# Nanobody substitutions against proteic killer suppression protein

The target is the bacterial proteic killer suppression protein.

Target sequence: MIKSFRDRRTAAIARGTPSRKLPRDIQRTALKKLRQLEAATNLDDLRIPPGNRLEALRGNREGQHSIRINSQWRICFRFHDGDAHDVEIVDYH

Starting nanobody, numbered sequentially rather than by an antibody scheme: QLQLVESGGGLVQAGGSMRLSCAASRNIELFFMGWHRQAPGKQRELVAKIGRDHTKYADSVKGRFTISRDNTKNTVYLQMNSLKVEDTAVYYCAALMVETAELYWGQGTQVTVSS

Structure prediction before any mutation:
């Protein structure tokens, strides 16, 4: 379950509301990935589909994971006890 | 293309028990399954979710509610024990196709807990 979002634009996408602060062409895919994150009971659930490319993050994002929206954009989050925290759509360029 | 039909709702006294069922029109093995609820004037909230072999509960229902699935019957259950008036809501079954992220909802079943 998603317990918190890092920003309002990510929360809007998760509700199915378009955001002017994000590229139009990623928002449908972002919503799909957020639904998968909401439904996941553990991290291993997120390895499917393999295009998620579930990754443990390092450095400034130590303790976080990401799943890919596309080659540039990711959803970053902390995952604990079946819940996702600080969920954020991030430009990884 | 997935139809979900909830059953088992109704009126129950506080402290009582009730079991909800969600029958799916096809094999549910490749779906994430869950129960949500919506009380009057409130937003829909997650109650419980079940993946392949893991479950998760909202804090408000932990220790009182149990989600389970029977893939051979294409059915998901919610056992609700020690019911409270605040558990009164419409309960919805939800399914998310793992690979496509397509989301399916049932029509809901009313649960009313009287004191």
């Amino acid at each position: 379950m998603i317990k918190s979002f890092r920003d309002r634009r990510t929360a809007a996408i998760a509700r199915g509301t378009p955001s002017r602060k994000l590229p139009r062409d990623i928002q449908r895919t972002a919503l799909k990935k957020l639904r998968q994150l909401e439904a996941a009971t553990n991290l291993d659930d997120l390895r499917i589909p393999p295009g998620n490319r579930l990754e443990a993050l390092r450095g400034n994002r130590e303790g976080q994971h990401s799943i890919r929206i596309n080659s540039q954009w990711r959803i970053c989050f902390r995952f604990h006890d079946g819940d996702a925290h600080d969920v954020e759509i991030v430009d990884y360029h | 293309q997935l139809q979900l039909v909830e059953s088992g709702g109704g009126l129950v006294q506080a402290g009582g028990s009730m079991r909800l069922s969600c029958a799916a029109s096809r094999n549910i093995e490749l779906f994430f399954m869950g129960w949500h609820r919506q009380a009057p004037g409130k937003q829909r909230e997650l109650v419980a979710k079940i993946g392949r072999d893991h479950t998760k509960y909202a804090d408000s229902v932990k220790g009182r509610f149990t989600i389970s699935r029977d893939n051979t019957k294409n059915t998901v259950y919610l056992q609700m024990n020690s019911l409270k008036v605040e558990d009164t809501a419409v309960y919805y079954c939800a399914a998310l196709m793992v690979e496509t992220a397509e989301l399916y909802w049932g029509q809901g079943t009313q649960v009313t807990v009287s004191s």

All structures and changes in binding described here are computed estimates, and none has been tested by experiment.

## Mutant 1: A101Q

The starting design is our first running best. Its Ala101, in CDR3, rests against the target's helical residues Lys32 and Gln36, and here becomes glutamine.

Computed binding goes down. The mutant cannot be placed reliably on the target, so its contacts are unknown. One possibility is that the longer side chain fits poorly so close to the helix.

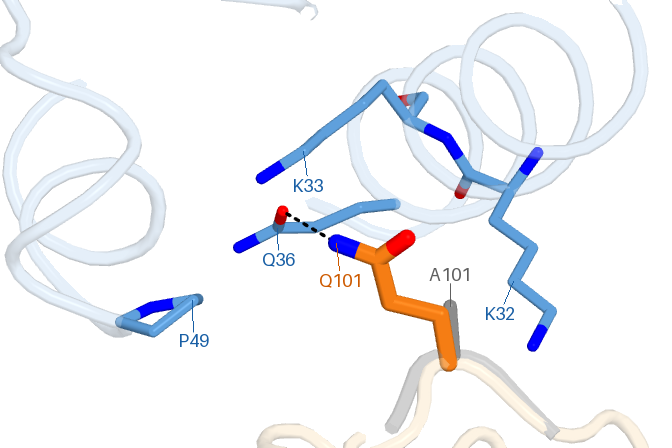
A101Q near target Lys32, Lys33, Gln36 and Pro49, with the old side chain in gray, the new one in orange and target residues in blue. Throughout, dashed lines are the polar contacts of just the one model drawn; the discussion ignores those that don't recur across predictions.

## Mutant 2: A58L

Ala58 in the binder's CDR2 only grazes the target's Met1. Leucine puts a larger hydrophobic group there.

Computed binding stays about level, and the substitution is not kept. Leu58 finds no lasting partner on the target, which suggests that added hydrophobic surface goes unused at this edge of the interface.

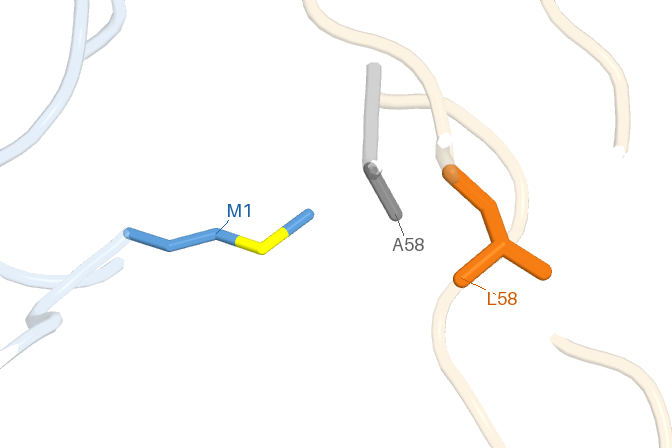
The A58L substitution beside target Met1.

## Mutant 3: K49F

The binder's Lys49, in CDR2, lies against target Met1, Ala39 and Thr41 and hydrogen-bonds to the backbone of Glu38, Ala40 and Gly82. Phenylalanine replaces its flexible, charged chain with an aromatic ring.

This sends computed binding down, and no dependable pose emerges. A lysine amine can donate hydrogen bonds to backbone carbonyl oxygens, whereas a phenyl ring cannot, so the likely cost is leaving those oxygens without a partner.

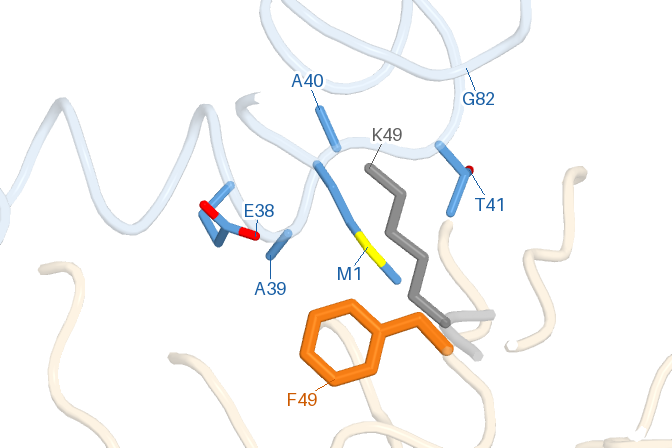
K49F among target Met1, Glu38, Ala39, Ala40, Thr41 and Gly82.

## Mutant 4: A58N+T100Y

Two peripheral binder residues change together. Ala58, which brushes target Met1, becomes asparagine, and Thr100 in CDR3, which brushes target Lys32, becomes tyrosine.

Computed binding goes down for the pair. The modelled complex is too uncertain to show why, and we cannot tell whether the new amide, the bulky ring or both are responsible.

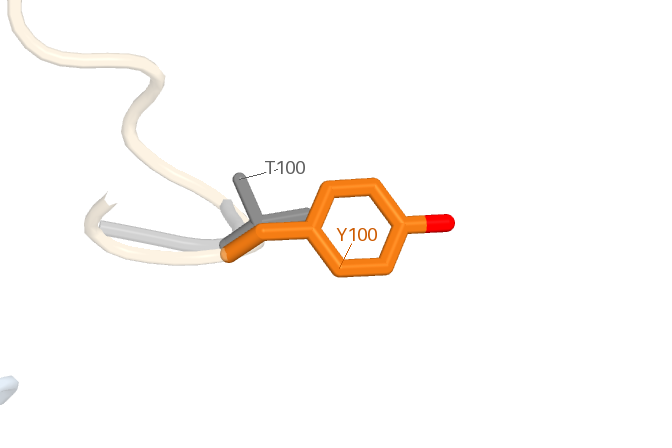
The T100Y substitution, with no target residue near enough to be drawn.

## Mutant 5: G51D+A101S

Gly51 in the binder's CDR2, in faint contact with target Thr41, becomes a negatively charged aspartate. Binder Ala101, against target Lys32 and Gln36, gains a hydroxyl as serine.

Computed binding drops, so the starting design remains the running best. There is no trustworthy pose to inspect. Polar groups are costly to strip of water unless they find partners, which could apply to either substitution.

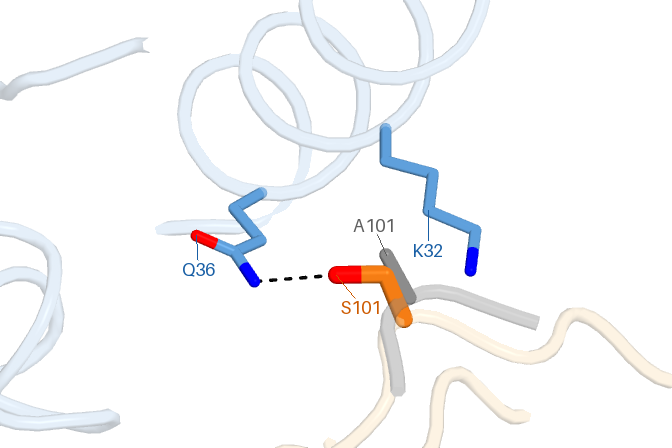
A101S next to target Lys32 and Gln36.

## Mutant 6: V98F

Val98 in the binder's CDR3 touches target Ile48, and its backbone hydrogen-bonds to target Gln36. Phenylalanine keeps the position hydrophobic and extends its reach.

Computed binding goes up, and V98F joins the running best. The backbone hydrogen bond persists, while the ring now lies against target Gln36, Ala39 and Asp45. It probably covers a stretch of helical surface that valine is too short to reach.

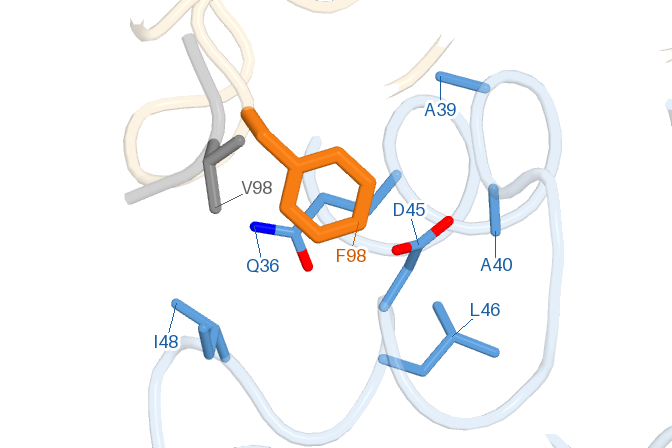
V98F with target Gln36, Ala39, Ala40, Asp45, Leu46 and Ile48.

## Mutant 7: F32K+K56H

The binder's Phe32, in CDR1, sits on target Ala39 and Asp45 and becomes lysine. Its Lys56, in CDR2, becomes histidine; that lysine touches target Gly82, hydrogen-bonds to the backbone of Asp81 and forms a salt bridge with Asp83.

Together they bring computed binding down. Binder Lys32 still touches target Ala39 and makes a salt bridge with Asp45. His56 retains the contacts with target Asp81 and Gly82 but loses the bridge to Asp83. The new ion pair apparently fails to repay the loss of the ring, the old ion pair or both.

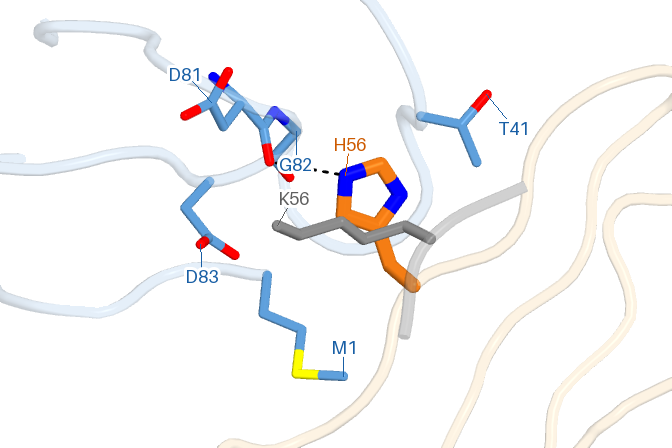
K56H near target Met1, Thr41, Asp81, Gly82 and Asp83.

## Mutant 8: I50L

Ile50 in the binder's CDR2 has no consistent contact with the target. Leucine is the same size but branches at a different carbon.

Computed binding is essentially unchanged, and isoleucine stays. Leu50 just reaches target Thr41. Elsewhere, binder Arg52 gains contact with target Ile48, while binder Phe98 loses its packing against Gln36, Ala39 and Asp45. These shifts may roughly cancel.

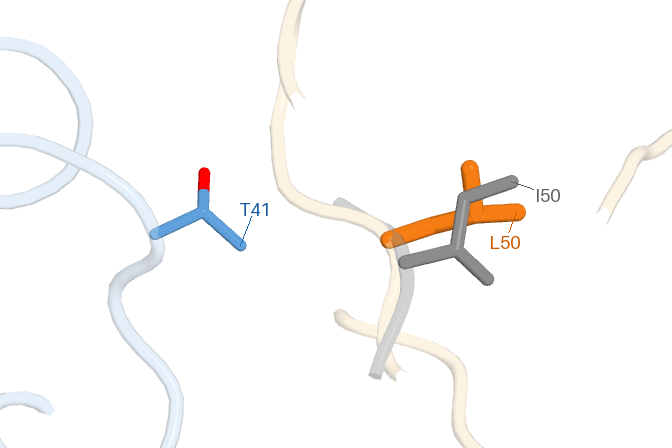
The I50L substitution and target Thr41.

## Mutant 9: L96K

Leu96 in the binder's CDR3 leans on Arg35 in a target helix. The substitution swaps this branched hydrocarbon for a positively charged lysine.

Computed binding goes down sharply, and the mutant has no well-defined position on the target. Although arginine is charged, its hydrocarbon stem offers a surface for leucine. Lysine plausibly spoils that packing while bringing like charges together.

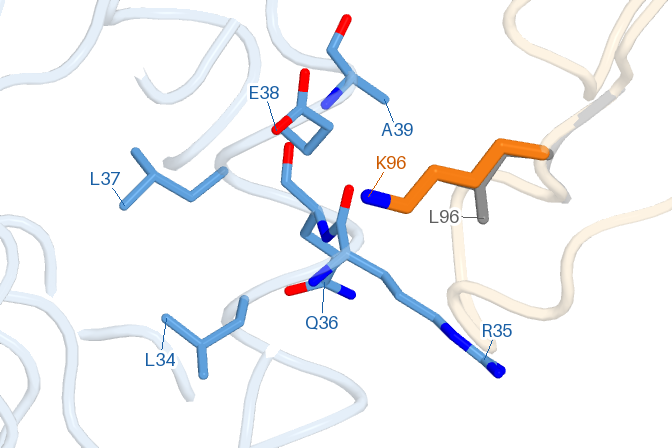
L96K laid onto the earlier design's pose, beside target residues Leu34 through Ala39.

## Mutant 10: G51Y+H54R

Both substitutions lie in the binder's CDR2. Gly51, scarcely touching target Thr41, becomes tyrosine. His54, which rests on Thr41 and hydrogen-bonds to target Asn42, becomes arginine.

Computed binding goes up by a wide margin, and both are carried forward with V98F. Arg54 lies against target Thr41, hydrogen-bonds to it and forms a salt bridge with Asp45. Tyr51 has no stable target contact, while the binder's framework Gln43 now meets target Arg15. The salt bridge is an attractive explanation, but this mutant alone cannot divide the credit between the substitutions.

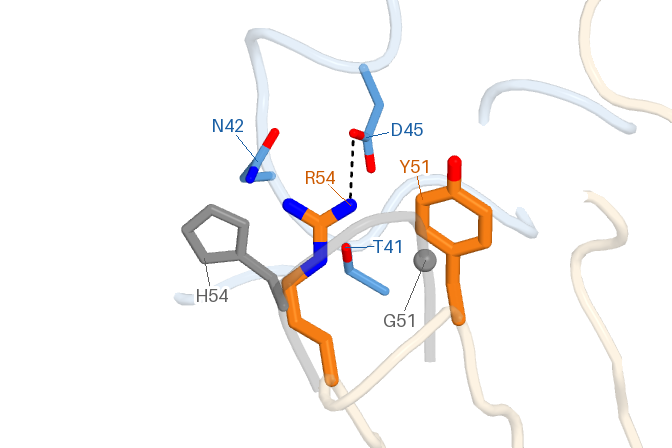
G51Y+H54R with target Thr41, Asn42 and Asp45.

## Mutant 11: K49R+R54H

In the running best, Lys49 touches target Met1 and Ala39 and hydrogen-bonds to the backbone of Glu38, Ala39 and Ala40. It becomes arginine, while binder Arg54, the partner of target Thr41 and Asp45, returns to histidine.

The result is a steep fall in computed binding. Arg49 keeps the bonds to target Ala39 and Ala40 and touches Thr41, but loses Glu38 and Met1. His54 merely rests on Thr41, and binder Ala101 loses a backbone hydrogen bond to target Arg35. Polar contacts lost at both substituted sites probably contribute.

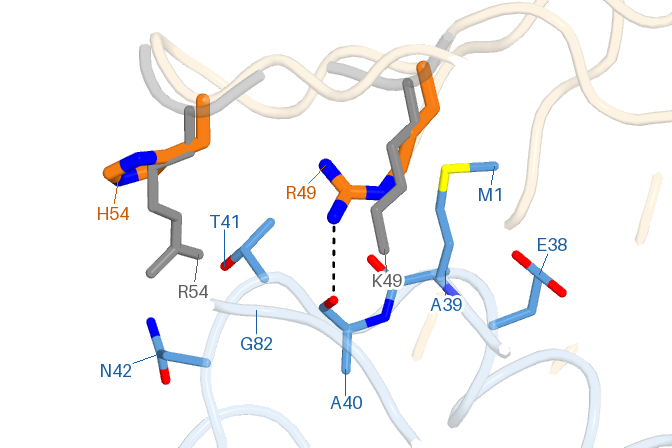
K49R+R54H with target Met1, Glu38 through Asn42, and Gly82.

## Mutant 12: K49R

Now binder Lys49 alone becomes arginine, preserving the positive charge beside target Met1 and the backbone from Glu38 to Ala40.

Computed binding goes down. Arg49 again bonds to target Ala39 and Ala40 but misses Glu38 and Met1. Binder Lys56 picks up Met1, and binder Phe98 loses Ala40. The site seems to suit lysine's compact amine better than a broad, flat guanidinium group. Since the fall is smaller than with K49R+R54H, we can also infer that arginine contributes more than histidine at position 54.

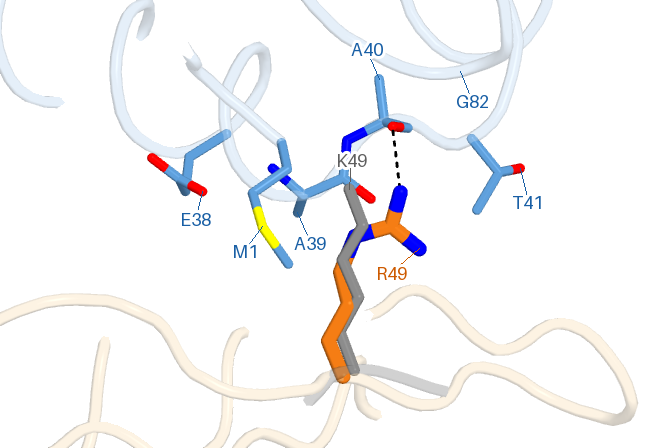
K49R beside target Met1, Glu38 through Thr41, and Gly82.

## Mutant 13: R54K+L103Y

Binder Arg54, bonded to target Thr41 and Asp45, becomes lysine. Leu103 in the binder's CDR3, which lies against target Arg35, becomes tyrosine.

Computed binding ends up below that of the running best. Lys54 touches Thr41 but makes neither the hydrogen bond nor the salt bridge. Tyr103 still meets Arg35, although binder Leu96 no longer does. Lysine may lack the reach and geometry of arginine, or the ring may disturb its neighbor; the two effects are not separated here.

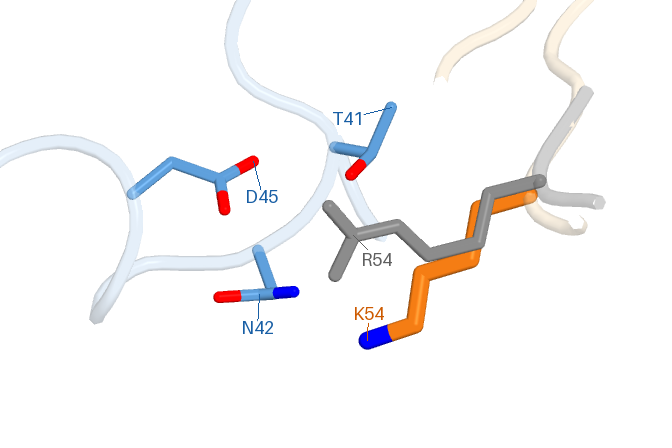
R54K near target Thr41, Asn42 and Asp45.

## Mutant 14: K49L+L103D

Leucine replaces binder Lys49, which touches target Met1 and Ala39 and bonds to the nearby backbone. Aspartate replaces binder Leu103 against target Arg35.

With this pair, computed binding goes down. Asp103 forms a salt bridge with Arg35, but binder Leu96 loses its contact there. Leu49 touches only target Ala39, with no hydrogen bonds. Binder Lys56 also shifts, meeting target Met1 and bonding to the backbone of Gly82 instead of Asp81. Losing the amine at 49 is a likely cost, as in K49F, though the effect of Asp103 alone is unknown.

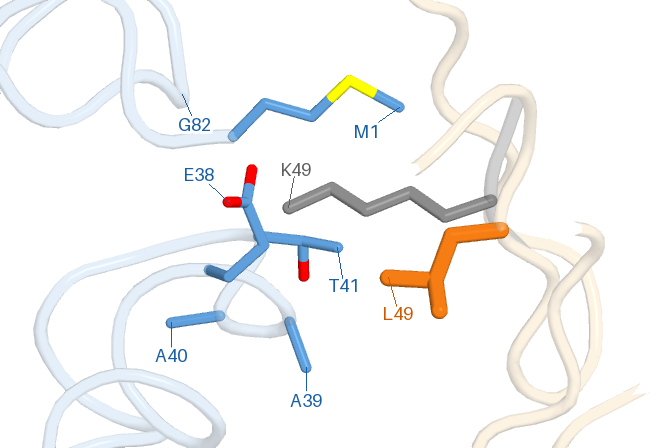
K49L among target Met1, Glu38 through Thr41, and Gly82.

## Mutant 15: R54S+L96E

Binder Arg54, which engages target Thr41 and Asp45, is shortened to serine. Binder Leu96, on target Arg35, becomes negatively charged glutamate.

Computed binding goes far down, with no credible pose to examine. Serine is probably too short to stand in for arginine. Glutamate could in principle pair with Arg35, but any such attraction appears insufficient when the binder's arginine and leucine are both gone.

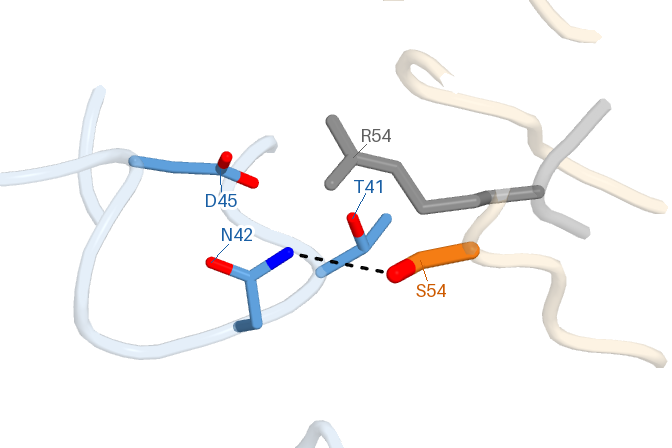
R54S beside target Thr41, Asn42 and Asp45.

## Mutant 16: M97N

Met97 sits between Leu96 and Phe98 in the binder's CDR3 and makes no persistent target contact. It becomes the smaller, polar asparagine.

Computed binding goes up strongly, and M97N enters the running best. Asn97 has no persistent target contact either. Elsewhere, binder Lys49 gains a hydrogen bond to the backbone of target Gly82, and binder Arg54 and Lys56 gain contact with target Asn42 and Thr41, respectively. Hydrogen bonds from binder Lys56 to target Asp81 and from binder Ala101 to target Arg35 disappear. These mixed changes do not explain so large a gain; an effect on the shape of CDR3 is possible.

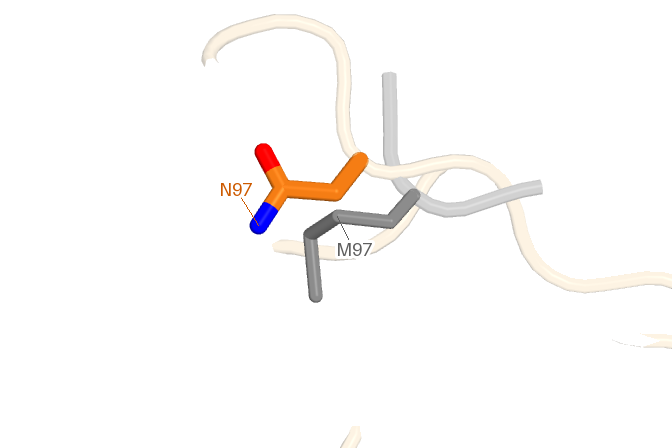
The M97N substitution, with no target residue close enough to appear.

## Mutant 17: R54Q

Binder Arg54 now lies against target Thr41 and Asn42, hydrogen-bonds to Thr41 and pairs with Asp45. Glutamine offers a neutral amide that can also form hydrogen bonds.

A large drop in computed binding follows. Gln54 touches Thr41 and bonds to Asn42, but the salt bridge is gone. Binder Lys49 also loses its bond to target Gly82, while binder Lys56 and Glu99 lose packing against target Asp81 and Ile48, respectively. With the histidine, lysine and serine mutants, this suggests that arginine's charge and shape both matter.

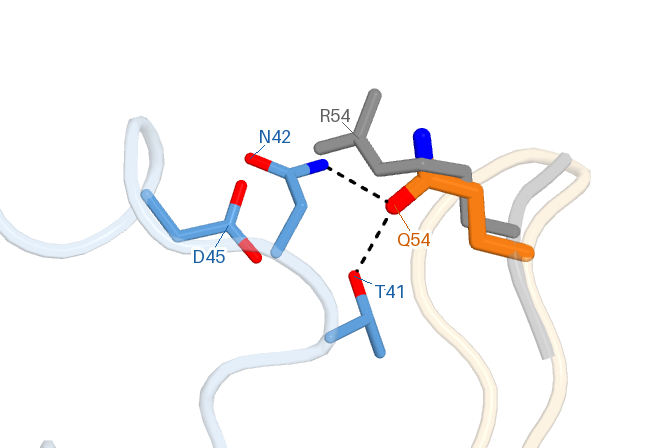
R54Q with target Thr41, Asn42 and Asp45.

## Mutant 18: Y51I

The binder's Tyr51 only skims target Thr41, Asp45 and Ile48. Isoleucine replaces its ring with a branched aliphatic side chain.

Computed binding goes down heavily, and the binder's placement becomes uncertain. Such light contacts do not account for the loss. Tyrosine may support the arrangement of CDR2, or isoleucine's branching near the backbone may distort it. Earlier designs dock with glycine here, so a ring is not required simply to obtain a pose.

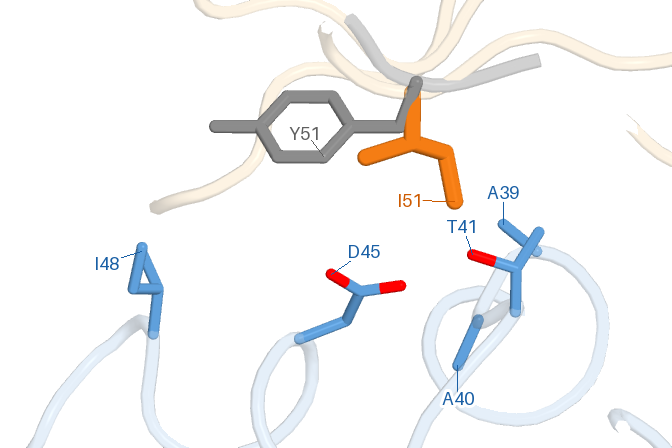
Y51I near target Ala39, Ala40, Thr41, Asp45 and Ile48.

## Mutant 19: F32V

Phe32 in the binder's CDR1 spans target Ala39 and Asp45. Valine is also hydrophobic, but shorter.

Computed binding falls a long way, so phenylalanine stays. Val32 reaches only Ala39. The binder adds a Lys49 bond to the target's Ala39 backbone, Tyr51 packing against target Asp45 and a Lys56 salt bridge to target Asp83. Meanwhile, binder Gln43, Leu46 and Lys49 lose touch with target Arg15, Glu38 and Met1, respectively. The ring probably helps seat the whole binder, a reading consistent with F32K+K56H.

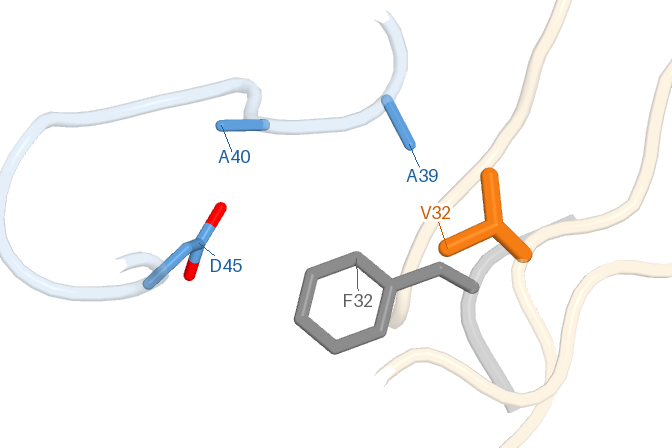
F32V beside target Ala39, Ala40 and Asp45.

## The final design: G51Y+H54R+M97N+V98F

The best design overall is mutant 16, with a confidently modelled interface and computed binding far above that of the start.

Final sequence: QLQLVESGGGLVQAGGSMRLSCAASRNIELFFMGWHRQAPGKQRELVAKIYRDRTKYADSVKGRFTISRDNTKNTVYLQMNSLKVEDTAVYYCAALNFETAELYWGQGTQVTVSS

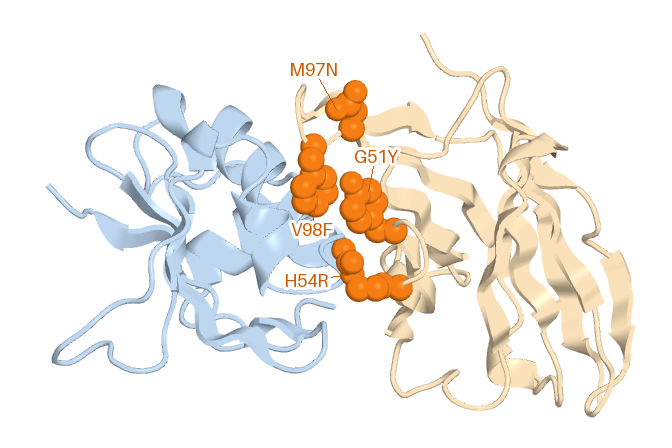
The whole final complex, with the target in pale blue, the binder in pale orange and the side chains that differ from the start as orange spheres.

## What this target wants from a binder

In CDR2, the predictions favor particular positively charged side chains. Lysine at 49 supplies a compact amine to the backbone of target Glu38, Ala40 and Gly82, and arginine at 54 links target Thr41 and Asp45. Binder Lys56 and Asp59 form salt bridges with target Asp81 and Lys3, respectively, although neither is tested alone.

Along the target's helices, the predictions favor hydrophobic packing: phenylalanines at binder positions 32 and 98 over target Ala39 and Asp45, leucine at 96 against target Arg35, and a small alanine at 101 beside target Lys32. Binder Leu103 also meets Arg35, but the evidence for it comes only from paired substitutions. Tyr51 and Asn97 are favored in the binder despite little direct contact, perhaps because they shape its loops.

The predictions argue against replacing binder Lys49 or Arg54, even with a like charge, and against shrinking Phe32, charging position 96, lengthening Ala101 or putting isoleucine at 51. They also caution against judging a design by a new salt bridge, since computed binding can still go down when packing or hydrogen bonds are lost alongside it.